Client: What is the target, and where does the binder sit?

Consultant: It is a VWFA domain-containing protein from Rhodospirillales. The modelled site is a mostly helical surface of small and nonpolar residues, with a few charged side chains.

Client: Here is the target sequence: MARIGWDEWMEPVDLALCLAVDVSASVDFGEFGLMVGGLAAAFREERIQQAIAAGPRGAIAVAVLFWSSAQEVAVPWMRVADAASARALADGIESSPRLPSAGATALGPGMAAGLALLGRFEPQADRLVMDVSGDGRHNLGRAPGPVRDIGVAAGITINGLAVLNEEQDLLAHYEAEVIGGPGAFAMSCADYADFADAIQRKLFREIRGGAIV

And the starting design, a 63-residue minibinder: LDELFLYFRKVAYAVDDYTPEEKEEFLEEYRDELWDEIKKLEGVEKNEEDDIFEVLRAFLKHR

This is the structural model for those sequences.
Amino acid sequence: MARIGWDEWMEPVDLALCLAVDVSASVDFGEFGLMVGGLAAAFREERIQQAIAAGPRGAIAVAVLFWSSAQEVAVPWMRVADAASARALADGIESSPRLPSAGATALGPGMAAGLALLGRFEPQADRLVMDVSGDGRHNLGRAPGPVRDIGVAAGITINGLAVLNEEQDLLAHYEAEVIGGPGAFAMSCADYADFADAIQRKLFREIRGGAIV
Amino acid sequence: LDELFLYFRKVAYAVDDYTPEEKEEFLEEYRDELWDEIKKLEGVEKNEEDDIFEVLRAFLKHR
Repeated sequence: MARIGWDEWMEPVDLALCLAVDVSASVDFGEFGLMVGGLAAAFREERIQQAIAAGPRGAIAVAVLFWSSAQEVAVPWMRVADAASARALADGIESSPRLPSAGATALGPGMAAGLALLGRFEPQADRLVMDVSGDGRHNLGRAPGPVRDIGVAAGITINGLAVLNEEQDLLAHYEAEVIGGPGAFAMSCADYADFADAIQRKLFREIRGGAIV
Repeated sequence: LDELFLYFRKVAYAVDDYTPEEKEEFLEEYRDELWDEIKKLEGVEKNEEDDIFEVLRAFLKHR
């Protein structure tokens, strides 16, 4: 929880990015390690750090949410503008305990928690993005599609990374029920061994923004 | 629904010092009153009530 001054915290960012990460029972401890390691490595990459700095405002904000049957904010909102702040974010991600406990894949409620984090983000952000990653279909709580629609109507873009190690058709589920909004996209990777490369490519695209704008 | 999220912030600030249990009790007790205000907002459809309350609950719970 790095503390910065109010004036610096309230400065506009190019992107407010909520990373909503599946920690349901299908994700074992080794796979969890690959996820947090891949995310942390991405923010330690010079390419990612340069993309952040190259935006018109030179900064993004990132929060990390872990979800299963319940949700926990693993990393509260952090402003990322340079190598030091990117490293602080990466360290926070890697040190996050696996909470909430392993459970079901409550994708709708997990997305609602991500929308709440984005909706409560008070600094000006030119783009609001939720980045959902996981390896299972929704199986508890409210369905993801209507929750996605509420977020899209509020101006949030929702992107997805479907890890196909448990369910071969998961990408189609993400495309139908999870993603939405301007420039939304879904990607897949075969398993958690491929997660680090996939998430780096996804984050680079999200951070550079409107490649199609 | 930008108005929706601004309304959610207003509600969240009003109950910010509630315990998690008090926040759930608030949502249950005042659901009809909250919905009466929410449904007046532009872009809110009546069939979205349950999903909107899922997001509002998350607003009260998460920061």

How is each mutant judged?

Consultant: Against the template, meaning the best design so far. All structures and effects on binding are computed predictions, not measurements.

Client: The binder's loop residue Glu42 has no stable contact with the target. What does E42P do to binding?

Consultant: It strengthens predicted binding and enters the template. Pro42 makes no lasting contact either, so the interface doesn't explain the gain. Proline may stiffen the loop.

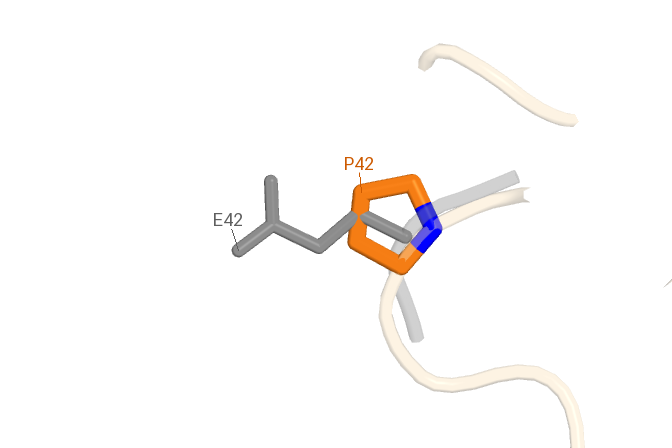
E42P, with no target residue near enough to draw; close-ups show old side chains in gray, new ones in orange and target residues in blue. The close-ups each come from a single predicted structure, whose polar contacts are dashed; some don't hold up in repeat predictions, and the text doesn't count them.

Client: Asp50, in the binder's third helix, rests against target Arg142. Is D50E likely to strengthen binding?

Consultant: No, it is predicted to be about neutral, so the template keeps Asp50. Glu50 only grazes Arg142, but retaining the negative charge may be enough.

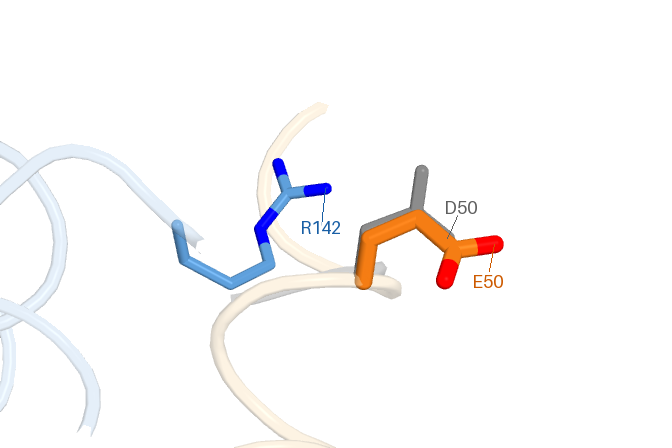
D50E beside target Arg142.

Client: Neighbouring Asp51 forms a salt bridge with target Arg142 and touches target Pro146. Good or bad for binding: D51L?

Consultant: Very bad, by the prediction. Leu51 has no stable contact, and binder residues 50, 52 and 54 lose contacts too. The salt bridge probably helps position this helix.

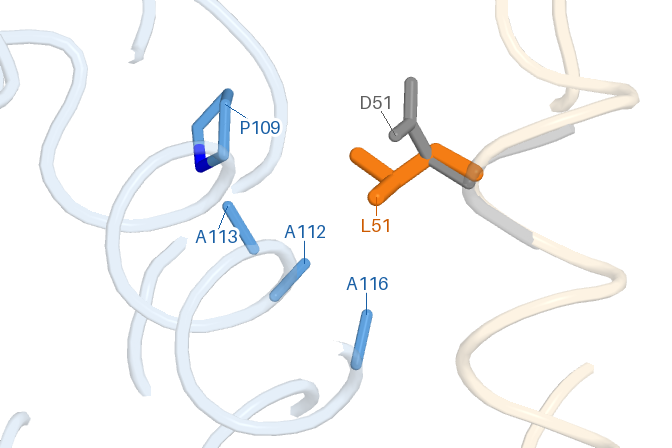
D51L, with the old binder overlaid on the new pose, near target Pro109, Ala112, Ala113 and Ala116.

Client: Further along that helix, Phe59 lies against target Ala116, Gly119 and Arg120, with a backbone hydrogen bond to the arginine. What's the effect of F59L?

Consultant: Negative, and strongly so in the prediction. The binder can no longer be placed reliably. Leucine is also hydrophobic, but may not cover this patch as the broad ring does.

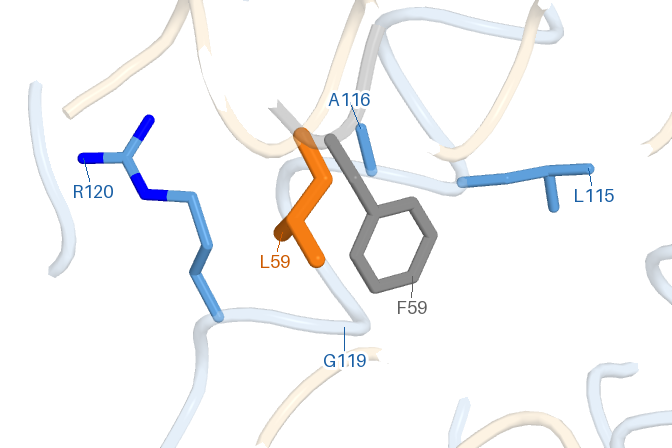
F59L with target Leu115, Ala116, Gly119 and Arg120.

Client: The binder's terminal Arg63 sits near target Arg120, another positive charge. Does binding get worse or better with R63M?

Consultant: Much worse, according to the model. Met63 settles against target Ala113, while binder Phe5 loses target Ile150. Removing a repulsion might be expected to help, but a nonpolar end may pull the binder out of position.

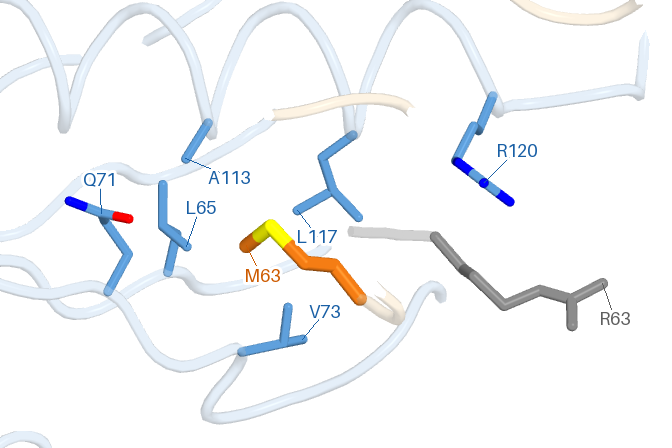
R63M with target Gln71, Val73, Ala113, Leu117 and Arg120.

Client: Glu54, in the third helix, touches target Pro109 and Arg142. Is binding diminished in the E54L mutant?

Consultant: No, predicted binding is enhanced, and the change joins E42P in the template. Leu54 keeps both contacts and adds target Ala112, although binder His62 loses its backbone hydrogen bond to target Arg120. A nonpolar side chain plausibly suits the proline and alanine better.

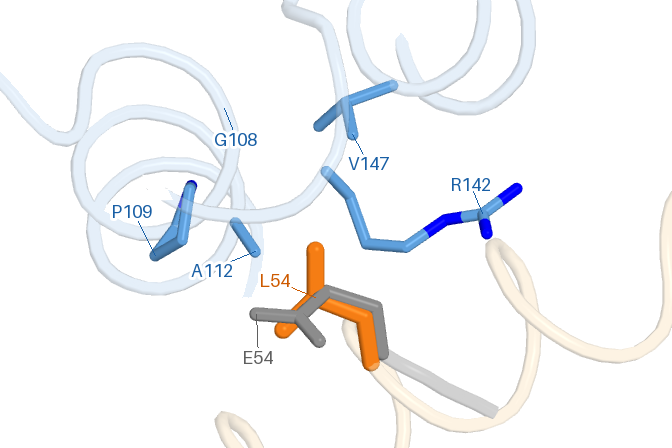
E54L with target Pro109, Ala112 and Arg142.

Client: With Leu54 now against target Pro109, Ala112 and Arg142, what does L54I do?

Consultant: It weakens modelled binding, so leucine stays. Ile54 reaches only Arg142, and contacts elsewhere rearrange. Isoleucine branches closer to the backbone, which suggests that shape matters as well as hydrophobicity.

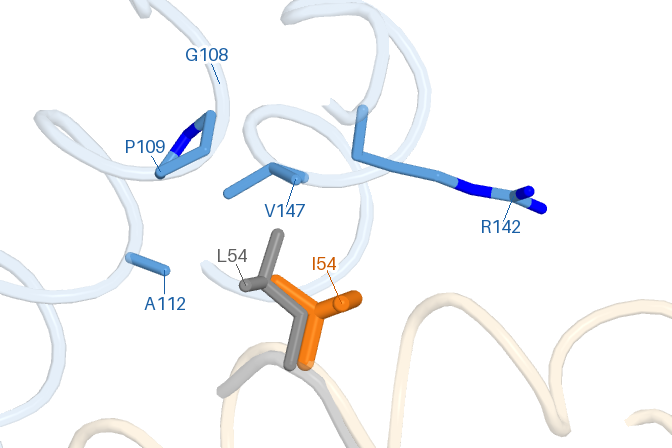
L54I with target Pro109, Ala112 and Arg142.

Client: In this template, binder Asp50 both touches target Arg142 and forms a salt bridge with it. Is D50G likely to strengthen binding?

Consultant: No, it is expected to weaken it greatly, and the binder's placement becomes uncertain. Unlike glutamate, glycine removes the charge, and it may also loosen the helix.

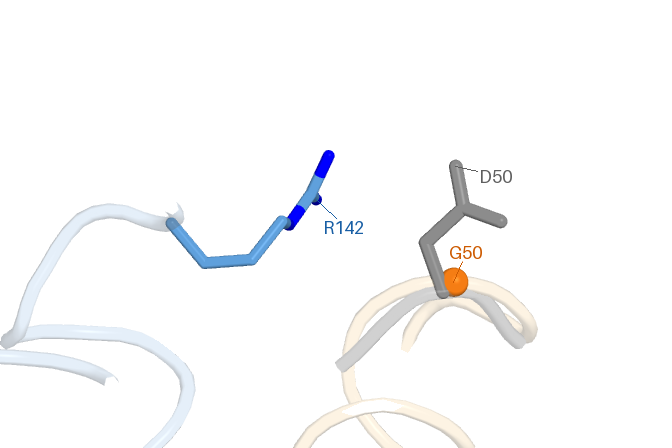
D50G overlaid on the earlier design's pose, beside target Arg142.

Client: Arg9, in the binder's first helix, hydrogen-bonds to the backbone of target Gly119 and Phe121. Good or bad: R9K?

Consultant: Bad, with a large predicted loss. Lys9 merely brushes Gly119, and binder Tyr13 loses its hydrogen bond to target Glu122. The charge is unchanged, so arginine's reach and multiple hydrogen-bond donors are probably what count.

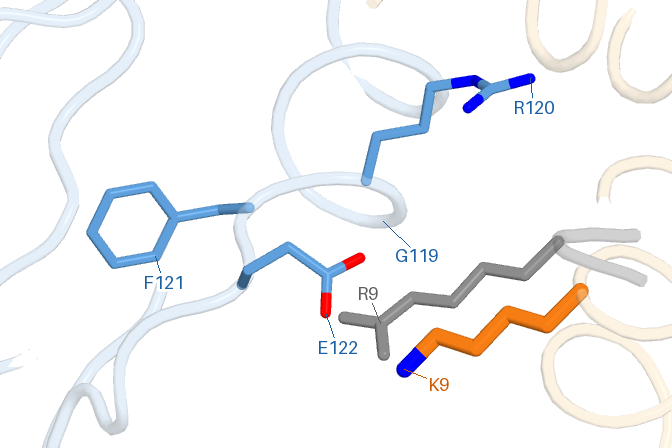
R9K with target Gly119, Arg120, Phe121 and Glu122.

Client: Back to binder Arg63, still near target Arg120. What's the effect of R63L?

Consultant: Negative; the computed drop is large. Like methionine, Leu63 lies against target Ala113, and binder Phe5 loses target Ile150. Binder Asp16's salt bridge to target Arg120 also goes, as does Tyr13's hydrogen bond. Again, a new nonpolar contact seems to cost better ones elsewhere.

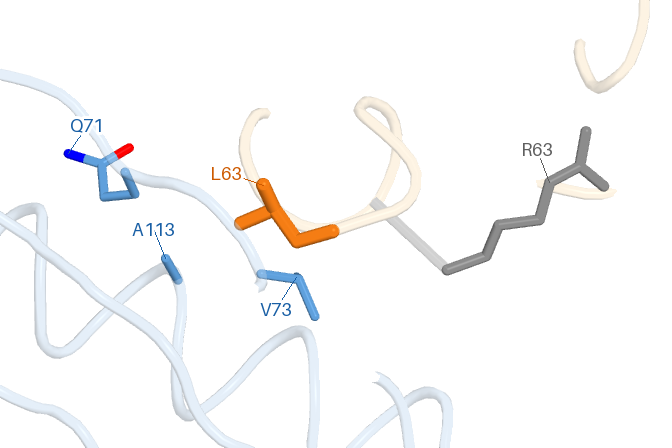
R63L, with the old binder overlaid on the new pose, near target Gln71, Val73 and Ala113.

Client: Binder Phe59 still covers target Ala116, Gly119 and Arg120. Is binding worse or better with F59Q?

Consultant: Far worse, the prediction says, and no dependable binding arrangement emerges. A flexible, polar amide is presumably a poor substitute for the ring.

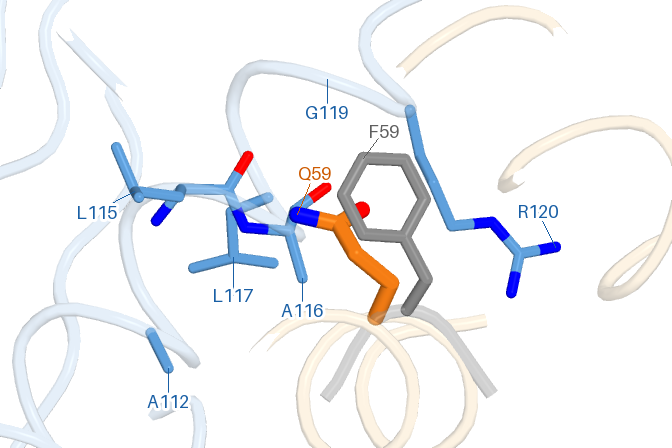
F59Q overlaid on the earlier design's pose, near target Ala116, Gly119 and Arg120.

Client: Binder Asp51 pairs with target Arg142 and touches target Pro146. Is binding diminished with D51Q?

Consultant: Yes, greatly diminished in the model. Gln51 touches target Pro146 and Ile150, but the salt bridge is gone, along with the polar links from binder Tyr13 and Asp16. Polarity without charge appears insufficient.

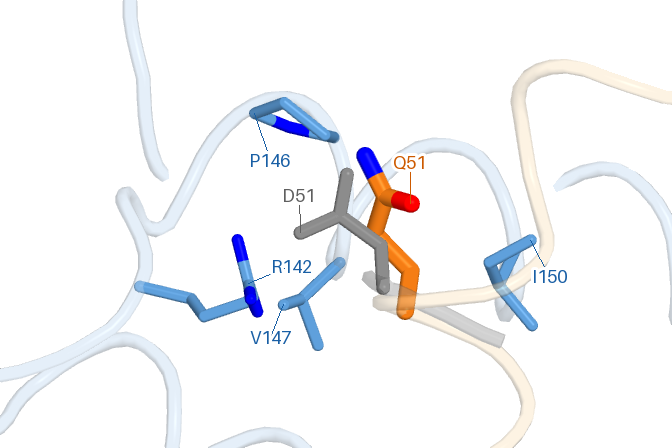
D51Q with target Arg142, Pro146, Val147 and Ile150.

Client: What does D51E do to binding, at that same partner of target Arg142?

Consultant: It sharply weakens predicted binding. Glu51 finds no lasting contact, the binder shifts, and its Asp2 and Phe5 lose contacts. Taken with leucine and glutamine, this suggests the position needs both aspartate's charge and its short length.

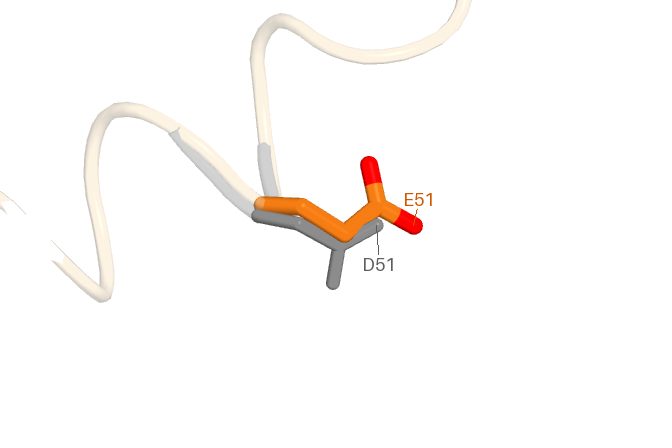
D51E, with the old binder overlaid on the new pose and no target residue near enough to draw.

Client: Is F59D, which replaces the binder's ring over target Ala116, Gly119 and Arg120, likely to strengthen binding?

Consultant: No, it is predicted to weaken it severely, leaving the binder's position unresolved. An acid could in principle pair with Arg120, but as with leucine and glutamine, losing the ring seems to dominate.

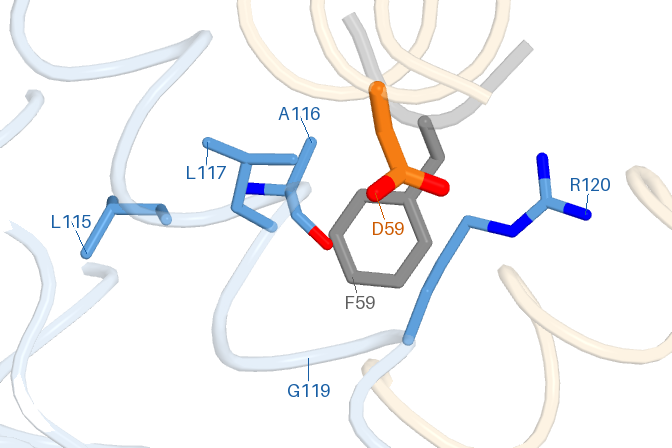
F59D overlaid on the earlier design's pose, near target Ala116, Gly119 and Arg120.

Client: His62, in the binder's terminal loop, touches target Gln71, Ala113 and Leu117. Good or bad: H62Y?

Consultant: Good, as modelled, and it enters the template. Tyr62 stays against Ala113 and Leu117 and hydrogen-bonds to Gln71, though binder Asp51 loses target Pro146. Tyrosine probably helps by offering a ring to the nonpolar residues and a hydroxyl to the polar one.

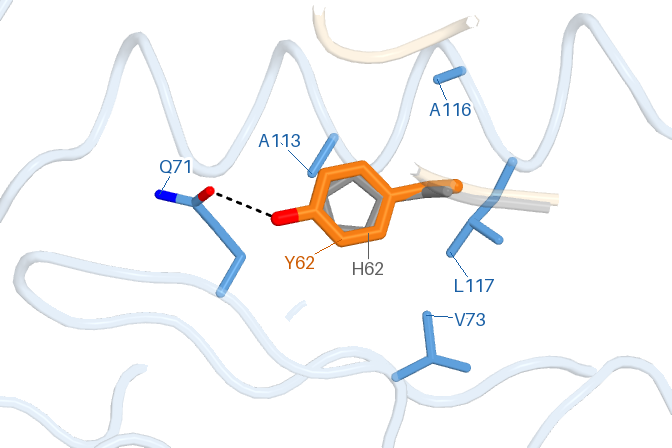
H62Y with target Gln71, Ala113 and Leu117.

Client: Phe5, in the binder's first helix, nestles among target Leu115, Gly119, Ile150, Ala154 and Ile156. What's the effect of F5N?

Consultant: Negative, by a wide predicted margin, so Phe5 stays. Asn5 touches Gly119 and hydrogen-bonds to its backbone but leaves the other residues. That bond apparently cannot repay the lost hydrophobic packing.

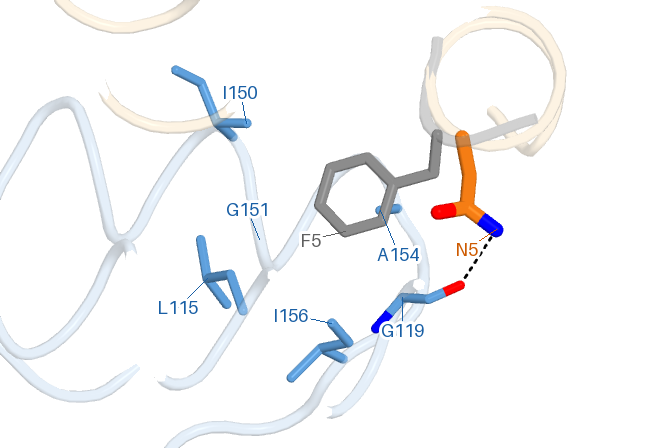
F5N with target Leu115, Gly119, Ile150, Ala154 and Ile156.

Client: Which design is best overall?

Consultant: The one carrying E42P, E54L and H62Y. It is predicted to bind far better than the start, with a confidently modelled interface.

Its sequence is: LDELFLYFRKVAYAVDDYTPEEKEEFLEEYRDELWDEIKKLPGVEKNEEDDIFLVLRAFLKYR

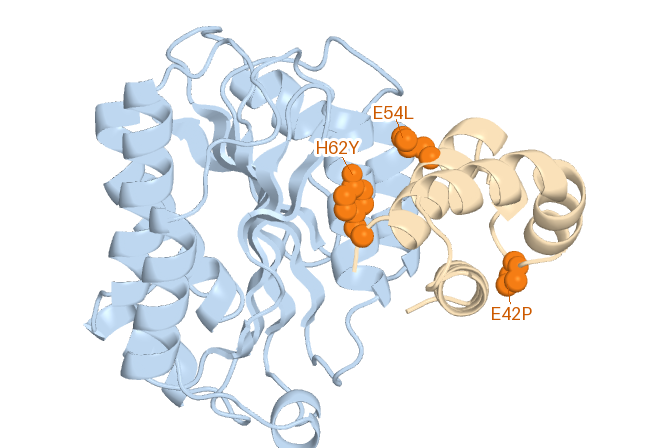
The whole final complex, with the target pale blue, the binder pale orange and side chains that differ from the start as orange spheres.

Client: So what does this target want from a binder?

Consultant: The predictions favor two phenylalanine anchors: binder Phe5 among target Leu115, Ile150 and Ile156, and binder Phe59 over target Ala116, Gly119 and Arg120. Around them, they favor precise polar partners, with Arg9 reaching the target's backbone, and Asp51 and an acidic residue at 50 facing target Arg142. They also prefer leucine at 54 against target Pro109 and Ala112, tyrosine at 62 beside target Gln71, and proline at 42, away from the interface.

They argue against smaller or polar replacements for the anchors, glycine at 50, and methionine or leucine at 63. Even conservative swaps deserve caution, since R9K, D51E and L54I each keep the chemical class yet lower predicted binding.